# Mutating a nanobody against an SRPBCC protein

The target is an SRPBCC domain-containing protein from Solirubrobacterales, possibly just one domain of the full protein. The binder is a 124-residue nanobody (VHH). All structures and binding effects described here are computed, not measured.

Target sequence: MAPVRKWVPASPADVWAILADPRSYAFWVVGSHDVPQFDGDWPEPGSTFRHVQGHGPVKLTDTTTVVEADAPRRLLLEVRIRPFLTGPVELTLEPDGDGTCITIDERATGWIGGAIPDLVTSPLIALRNAEALRRLASMAWARRAALAE

Starting nanobody: QVQLQESGGGLVQAGGSLRLSCAASGRTFSDFNMGWFRQAPGKEREFVATVLSGIDFTVYADFVKGRFTLSRDNAKNMVYLQMNSLKPEDTAVYYCGAYPPDFDRPRGTPNIYWGQGTQVTVSS

Predicted complex (target, then binder):
Amino acid sequence: MAPVRKWVPASPADVWAILADPRSYAFWVVGSHDVPQFDGDWPEPGSTFRHVQGHGPVKLTDTTTVVEADAPRRLLLEVRIRPFLTGPVELTLEPDGDGTCITIDERATGWIGGAIPDLVTSPLIALRNAEALRRLASMAWARRAALAE
Amino acid sequence: QVQLQESGGGLVQAGGSLRLSCAASGRTFSDFNMGWFRQAPGKEREFVATVLSGIDFTVYADFVKGRFTLSRDNAKNMVYLQMNSLKPEDTAVYYCGAYPPDFDRPRGTPNIYWGQGTQVTVSS
Repeated sequence: MAPVRKWVPASPADVWAILADPRSYAFWVVGSHDVPQFDGDWPEPGSTFRHVQGHGPVKLTDTTTVVEADAPRRLLLEVRIRPFLTGPVELTLEPDGDGTCITIDERATGWIGGAIPDLVTSPLIALRNAEALRRLASMAWARRAALAE
Repeated sequence: QVQLQESGGGLVQAGGSLRLSCAASGRTFSDFNMGWFRQAPGKEREFVATVLSGIDFTVYADFVKGRFTLSRDNAKNMVYLQMNSLKPEDTAVYYCGAYPPDFDRPRGTPNIYWGQGTQVTVSS
């Protein structure tokens, strides 16, 4: 699946501050309802948060772990929402003018038994990631605005 | 386009409370981040609080320190700012602002649609 990108008028450090707060993922990650627990010093490699994902009455609890972190530029996560989705998600933050270009590259794969073709799931995943980046960008800009006082 | 109408300002004694309201036009309300800003005499307009489009996430300026609560009613296209424990330094014109969550590289910052403002005066 092709990476999804969005620009925001905030520095890479402003965006990183959101990513470095494990509770933020309950807000900007589409389908996430809560991050009730985390272990380690997020986002140090090996640190983990537990998340609740779902739709309506169907909810799943699983974990996301940091594989690699190069603050404030790159975060590689192993995302688990078993049995539906597992695998790497990479976030990169590149300076771009007075702001940051945020890229999400999701290569996580899913469904037990491989029942849903990539041609059907890839557009839906891209729309979900575009909305997630829209949320993340808004959070980063608002954080910048709140601290500029 | 979005049109904003603030209400609820007035004169209040220090330690008192006010509730500001912002009525937004039409269906575009749900597409915008909504916020409150304020401008005291001789000062630049400063950020107070915002609630983001599509999620129940709010950000407050540090000076708020838990005294203000922002809420949104999407069914009524309303945003509210409950202001408690008011201080004389909170005296300002309070503006409702709406800005899109999409940021265009050529402009760098969102275009903020402003209401006309409502005066809040806190006497000592």

The site centers on the target's helical stretch from R134 to L147. Nearby lie F27 on another helix, the strand residues K6, W7, V8 and D96, and P9 in a loop. Numbering is sequential along each chain and follows no antibody scheme.

Mutations are always in the nanobody. Each variant is compared with the parent sequence, the best design up to that point.

## S53N/G108S

Q: S53 in CDR2 grazes the target's R134, and G108 in CDR3 grazes its P9. What do larger polar residues do here?

A: Predicted affinity holds about level, and the parent sequence stays. N53 still only brushes R134. S108 makes a backbone hydrogen bond to the target's R144, with no evident net benefit.

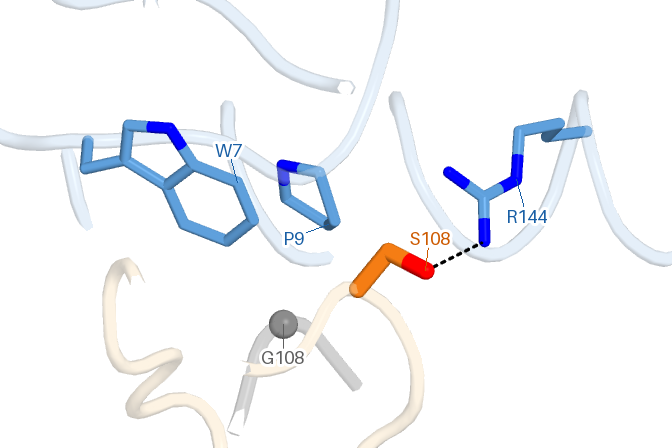
G108S near the target's W7, P9 and R144, with the old side chain gray, the new one orange and target residues blue. In every panel, a dashed line is a polar contact in that particular model; the text follows the consensus of the predictions, so the two can differ.

## F57Y/G108A

Q: F57 in CDR2 rests against the target's F27 and M139, while G108 skims P9. What comes of adding a hydroxyl and a methyl, respectively?

A: Predicted affinity rises, making this the parent sequence. Y57 keeps both partners, and A108 lightly touches the target's W7, P9 and W141. Meanwhile, the nanobody's D102 loses its salt bridge to K6, and its F103 loses contact with W7 and V8. Alanine may steady the loop, but neither mutation can be credited alone.

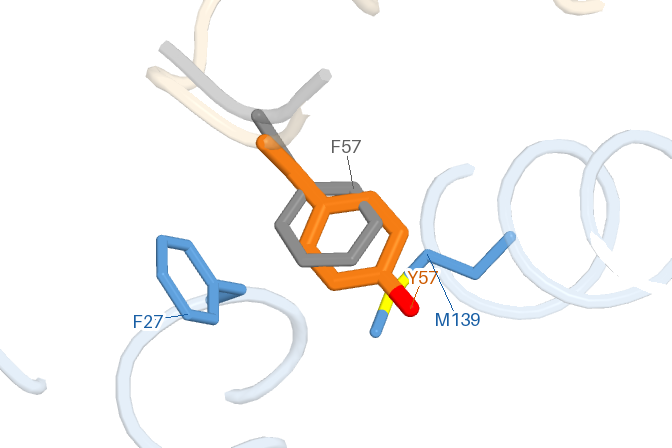
F57Y beside the target's F27 and M139.

## Y57F/P101S

Q: Y57 lies against the target's F27 and M139, and P101 in CDR3 brushes its R134 and S138. How does restoring phenylalanine while replacing the proline fare?

A: Predicted affinity falls sharply, so the parent sequence stands. The pose shifts, although F57 keeps the same partners. S101 hydrogen-bonds to R134 and, through backbone, to S138, and the D102 salt bridge to K6 returns. These gains don't explain the result. Losing proline's rigidity or tyrosine's hydroxyl may outweigh them.

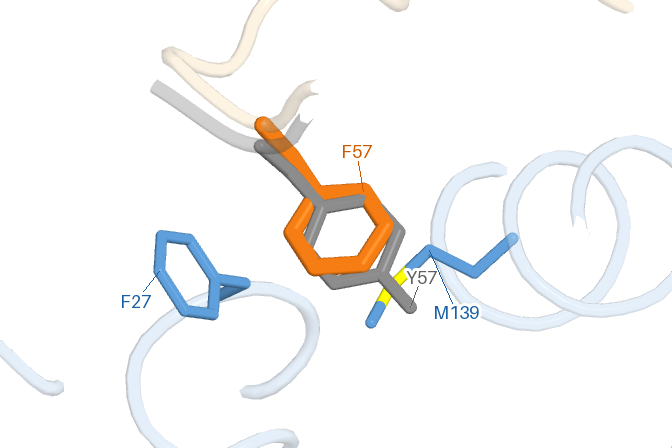
Y57F beside the target's F27 and M139.

## F29I/P106A

Q: Neither F29 in CDR1 nor P106 in CDR3 has a steady contact with the target. Does changing them matter?

A: Predicted affinity rises, and both mutations are carried forward. The new residues make no steady contact either, and the nanobody's E46 now approaches the target's E149, a pairing of like charges. Contacts don't account for the gain, which might come from altered loop shape.

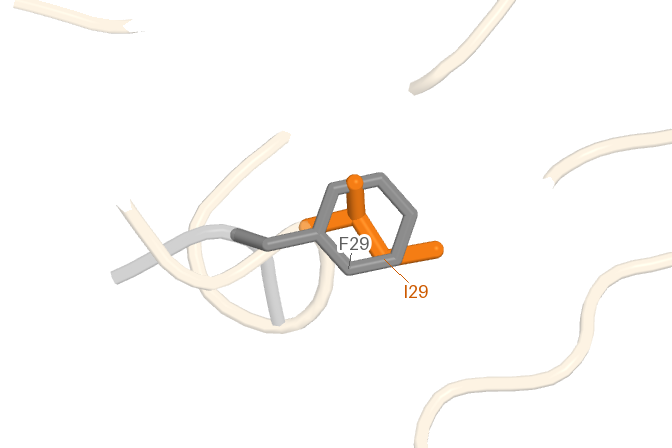
F29I, with no target residue close enough to draw.

## Y57L/T109K

Q: Y57 meets the target's F27 and M139, whereas T109 in CDR3 has no steady partner. What happens with leucine and a positively charged lysine?

A: There is a steep fall in predicted affinity, and the parent sequence is kept. No reliable pose emerges, so new contacts are unknown. Leucine is hydrophobic but lacks a flat ring, which may suit F27 poorly. The lysine could also contribute.

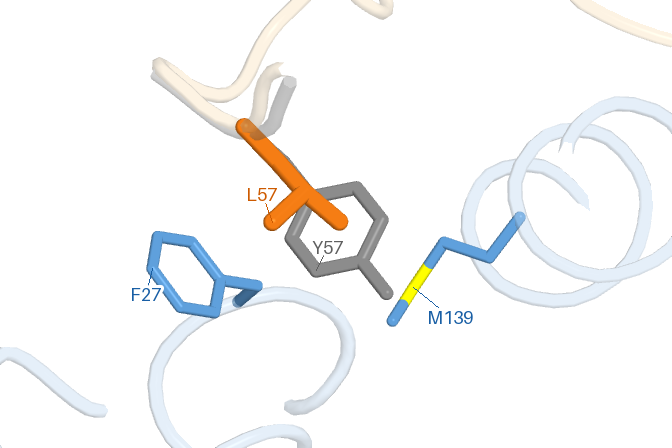
Y57L by the target's F27 and M139, with the variant laid onto the earlier design's pose.

## Y57L/A108G

Q: Y57 contacts the target's F27 and M139, and A108 now sits against its W7. What if leucine is paired with a return to glycine?

A: Predicted affinity falls far below that of the parent sequence, which stays. In a shifted pose, L57 lies against the target's R135 and G108 only grazes W7. The nanobody's V59 moves onto F27, while its framework residue F47 leaves A145 and A146. The ring, the methyl or both may help hold the original orientation.

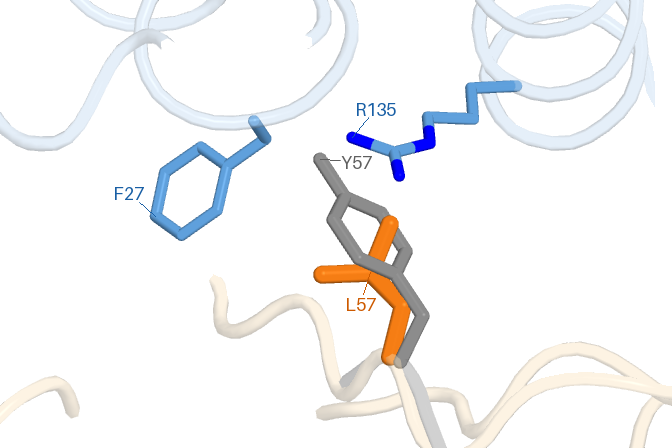
Y57L near the target's F27 and R135, with the old binder laid onto the new pose.

## Y57S/A108L

Q: What about shrinking Y57, which covers the target's F27 and M139, while enlarging A108 next to its W7?

A: The parent sequence remains, as predicted affinity falls heavily and the binding pose becomes uncertain. Serine offers a hydroxyl but little surface to bury against hydrophobic partners. Leucine may also crowd the space by W7.

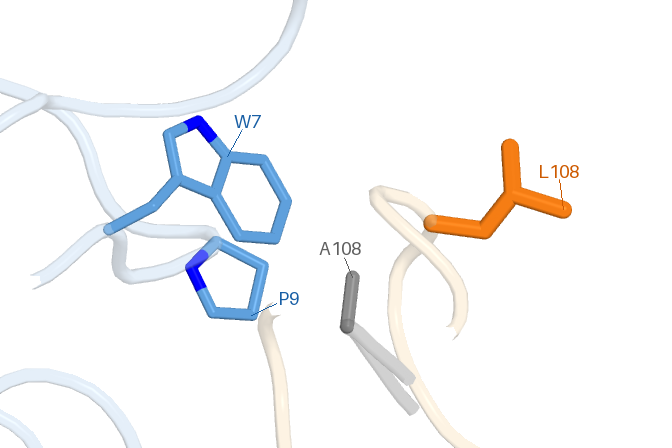
A108L beside the target's W7 and P9.

## T50R/Y99D

Q: T50 in CDR2 just reaches the target's A142, and Y99 in CDR3 leans on its W141. How do charged replacements fare?

A: Predicted affinity falls a long way, with no dependable pose, and both mutations are dropped. Aspartate removes an aromatic partner for W141, and arginine may be too bulky beside A142. Burying either charge against this nonpolar part of the helix would probably be costly.

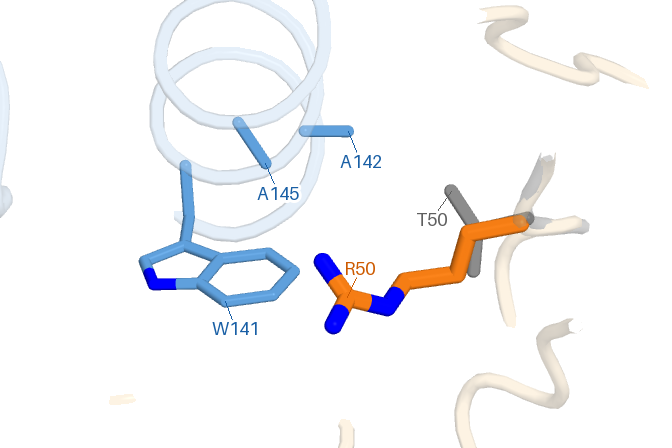
T50R near the target's W141, A142 and A145, with the variant laid onto the earlier design's pose.

## D56E/R105M

Q: D56 in CDR2 brushes the target's F27. R105 in CDR3 lies along its W7 and forms a salt bridge with its D96. What do a longer acid and an uncharged methionine do?

A: The result is a large fall in predicted affinity, leaving the parent sequence in place. E56 still only brushes F27, while M105 has no steady contact. The nanobody's P101 gains a backbone hydrogen bond to S138. Losing arginine is the likelier cause, since it can both lie against an aromatic ring and pair with an acid.

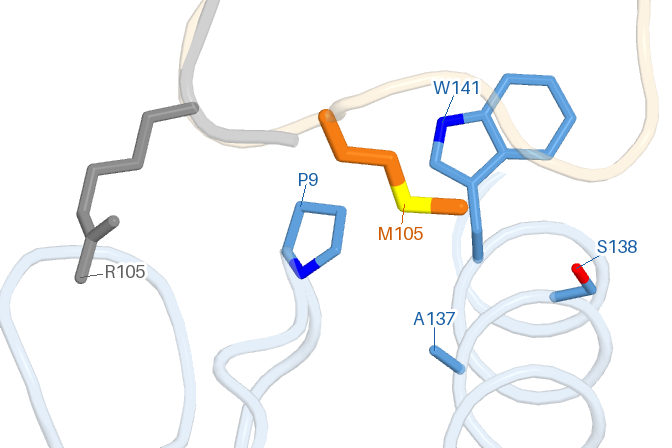
R105M with the target's P9, A137, S138 and W141, the old binder laid onto the new pose.

## Y57G/A108G

Q: Y57 touches the target's F27 and M139, and A108 touches its W7. What follows from removing both side chains?

A: Predicted affinity falls steeply, and the variant is set aside. G57 scarcely reaches F27, and G108 has no steady partner. The pose shifts, and the nanobody's F47 again leaves A145 and A146. New contacts, including T109 with the target's W141, apparently cannot make up for the lost packing and added flexibility.

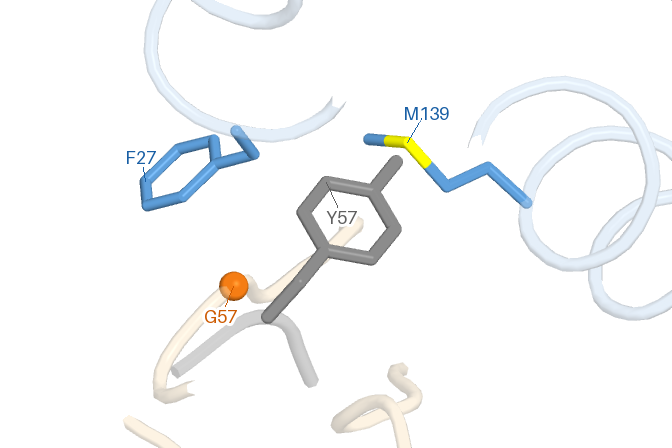
Y57G beside the target's F27 and M139.

## L52Q/Y57F

Q: L52 in CDR2 nestles against the target's S138 and M139, and Y57 against its F27 and M139. What is the effect of a polar glutamine plus phenylalanine?

A: A large fall in predicted affinity leaves the parent sequence unchanged, and no pose can be trusted. Phenylalanine supported a pose in earlier designs, so suspicion leans toward glutamine, whose amide may be hard to bury here. The missing hydroxyl could matter too.

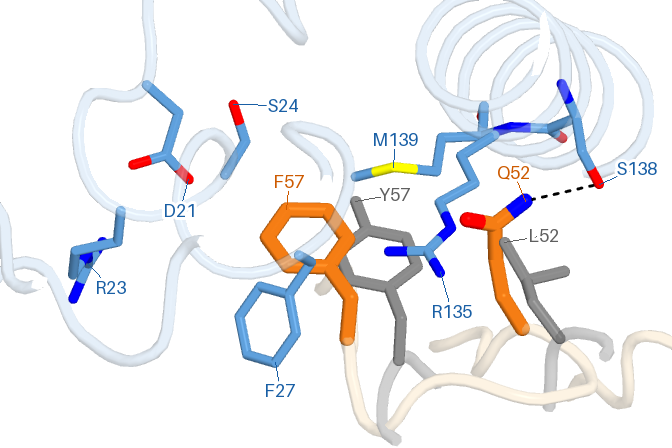
L52Q/Y57F among target residues including F27, R135, S138 and M139.

## L52I/P100G

Q: L52 contacts the target's S138 and M139, while P100 in CDR3 has no steady partner. What do isoleucine and a flexible glycine bring?

A: Predicted affinity rises, and this variant becomes the parent sequence. I52 keeps S138 but not M139, and G100 makes no steady contact. The nanobody's F37 now meets W141, though its F103 leaves S138. Backbone hydrogen bonds link its S53 to R134 and its P101 to K6. The loops may settle better around the helix, through either mutation or both.

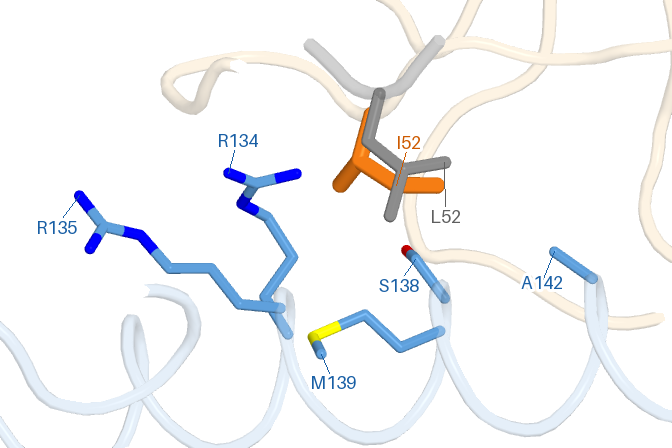
L52I near the target's R134, R135, S138, M139 and A142.

## N33H/D104E

Q: N33 in CDR1 hydrogen-bonds to the target's S138, and D104 in CDR3 grazes its W7. How do slightly larger side chains fit?

A: Predicted affinity falls sharply, so neither is kept. H33 preserves the hydrogen bond and reaches W141, and E104 lies against the target's K6. However, the nanobody's F37 loses W141, its F47 loses A145, and its P101 loses the bond to K6. The added bulk may displace more useful contacts.

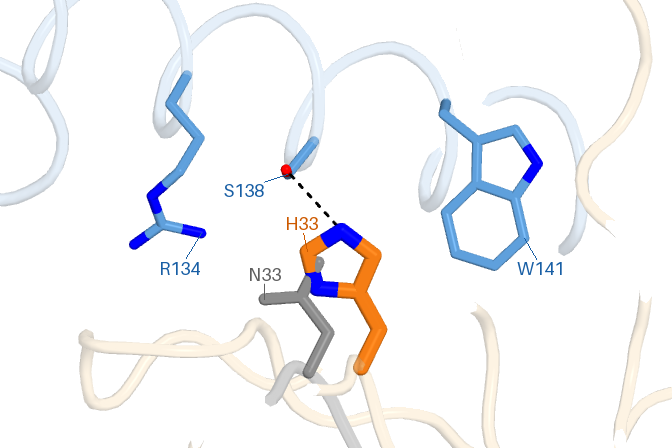
N33H beside the target's R134, S138 and W141.

## Y57E/P101S

Q: Y57 rests on the target's F27 and M139. P101 now lies against its R134 and makes a backbone hydrogen bond to its K6. What happens with glutamate and serine?

A: Predicted affinity falls far short of the parent sequence, which is retained, and the pose is unresolved. A charge is probably a poor match for F27 and M139, and serine may loosen CDR3.

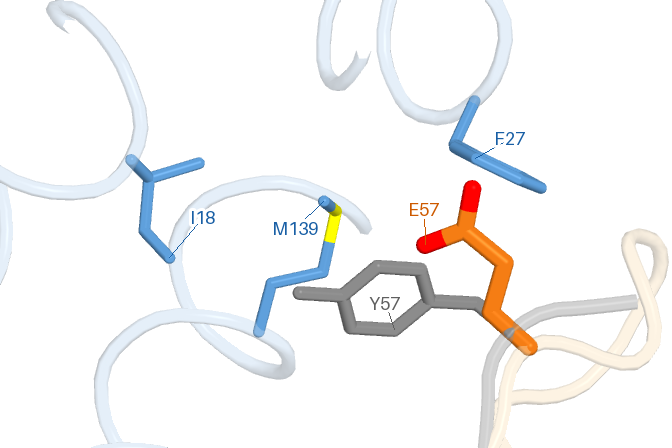
Y57E near the target's I18, F27 and M139, with the variant laid onto the earlier design's pose.

## I52T/R105Y

Q: I52 sits against the target's S138, and R105 engages its W7 and D96. Can threonine and tyrosine fill these roles?

A: Predicted affinity falls greatly, with no credible pose, and the parent sequence stays. Threonine keeps isoleucine's branching but is smaller and more polar. Tyrosine could stack with W7 but cannot form a salt bridge with D96. Either loss might be responsible.

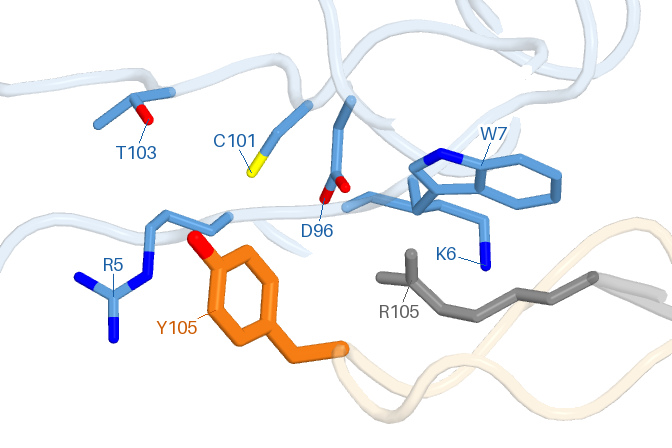
R105Y near target residues including K6, W7 and D96, with the variant laid onto the earlier design's pose.

## The resulting design

The best design carries F29I/L52I/F57Y/P100G/P106A/G108A. Its predicted affinity is far above the starting nanobody's, and its interface is modelled with confidence.

Final sequence: QVQLQESGGGLVQAGGSLRLSCAASGRTISDFNMGWFRQAPGKEREFVATVISGIDYTVYADFVKGRFTLSRDNAKNMVYLQMNSLKPEDTAVYYCGAYGPDFDRARATPNIYWGQGTQVTVSS

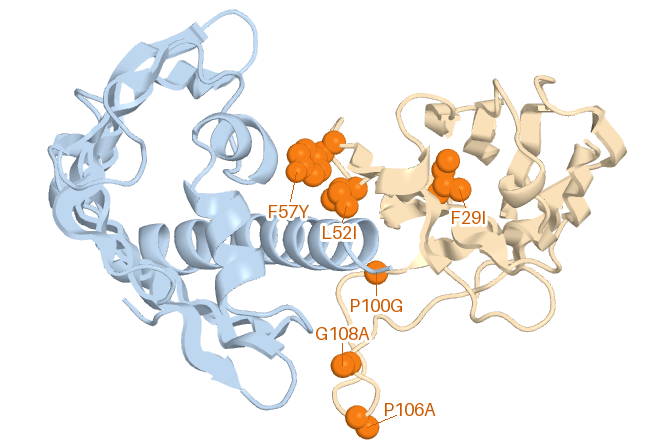
The final complex, with the target pale blue, the binder pale orange and side chains that differ from the start as orange spheres.

## What this target wants

The predictions favor nonpolar cover for the helix. The nanobody's F37, Y99, F103 and P110 surround the target's W141, with F103 also reaching W7, V8, P9 and A137. Its V59 meets A142, and its F47 meets A145 and A146.

In CDR2, they favor an aromatic ring at 57, preferably tyrosine, against F27 and M139. Aliphatic residues suit 52 and 55, facing S138 and F27/R135 respectively. In CDR3, they favor proline at 101 beside R134, arginine at 105 for W7 and D96, and a small alanine at 108. A compact asparagine at 33 supplies the hydrogen bond to S138.

The predictions argue against non-aromatic residues at 57, polar ones at 52, charges at 50 and 99, and replacing P101 or R105. Because mutations come in pairs, each of these preferences is an inference. Extra hydrogen bonds alone do not ensure higher predicted affinity, and loop positions without steady target contacts, such as 29, 100 and 106, deserve attention too.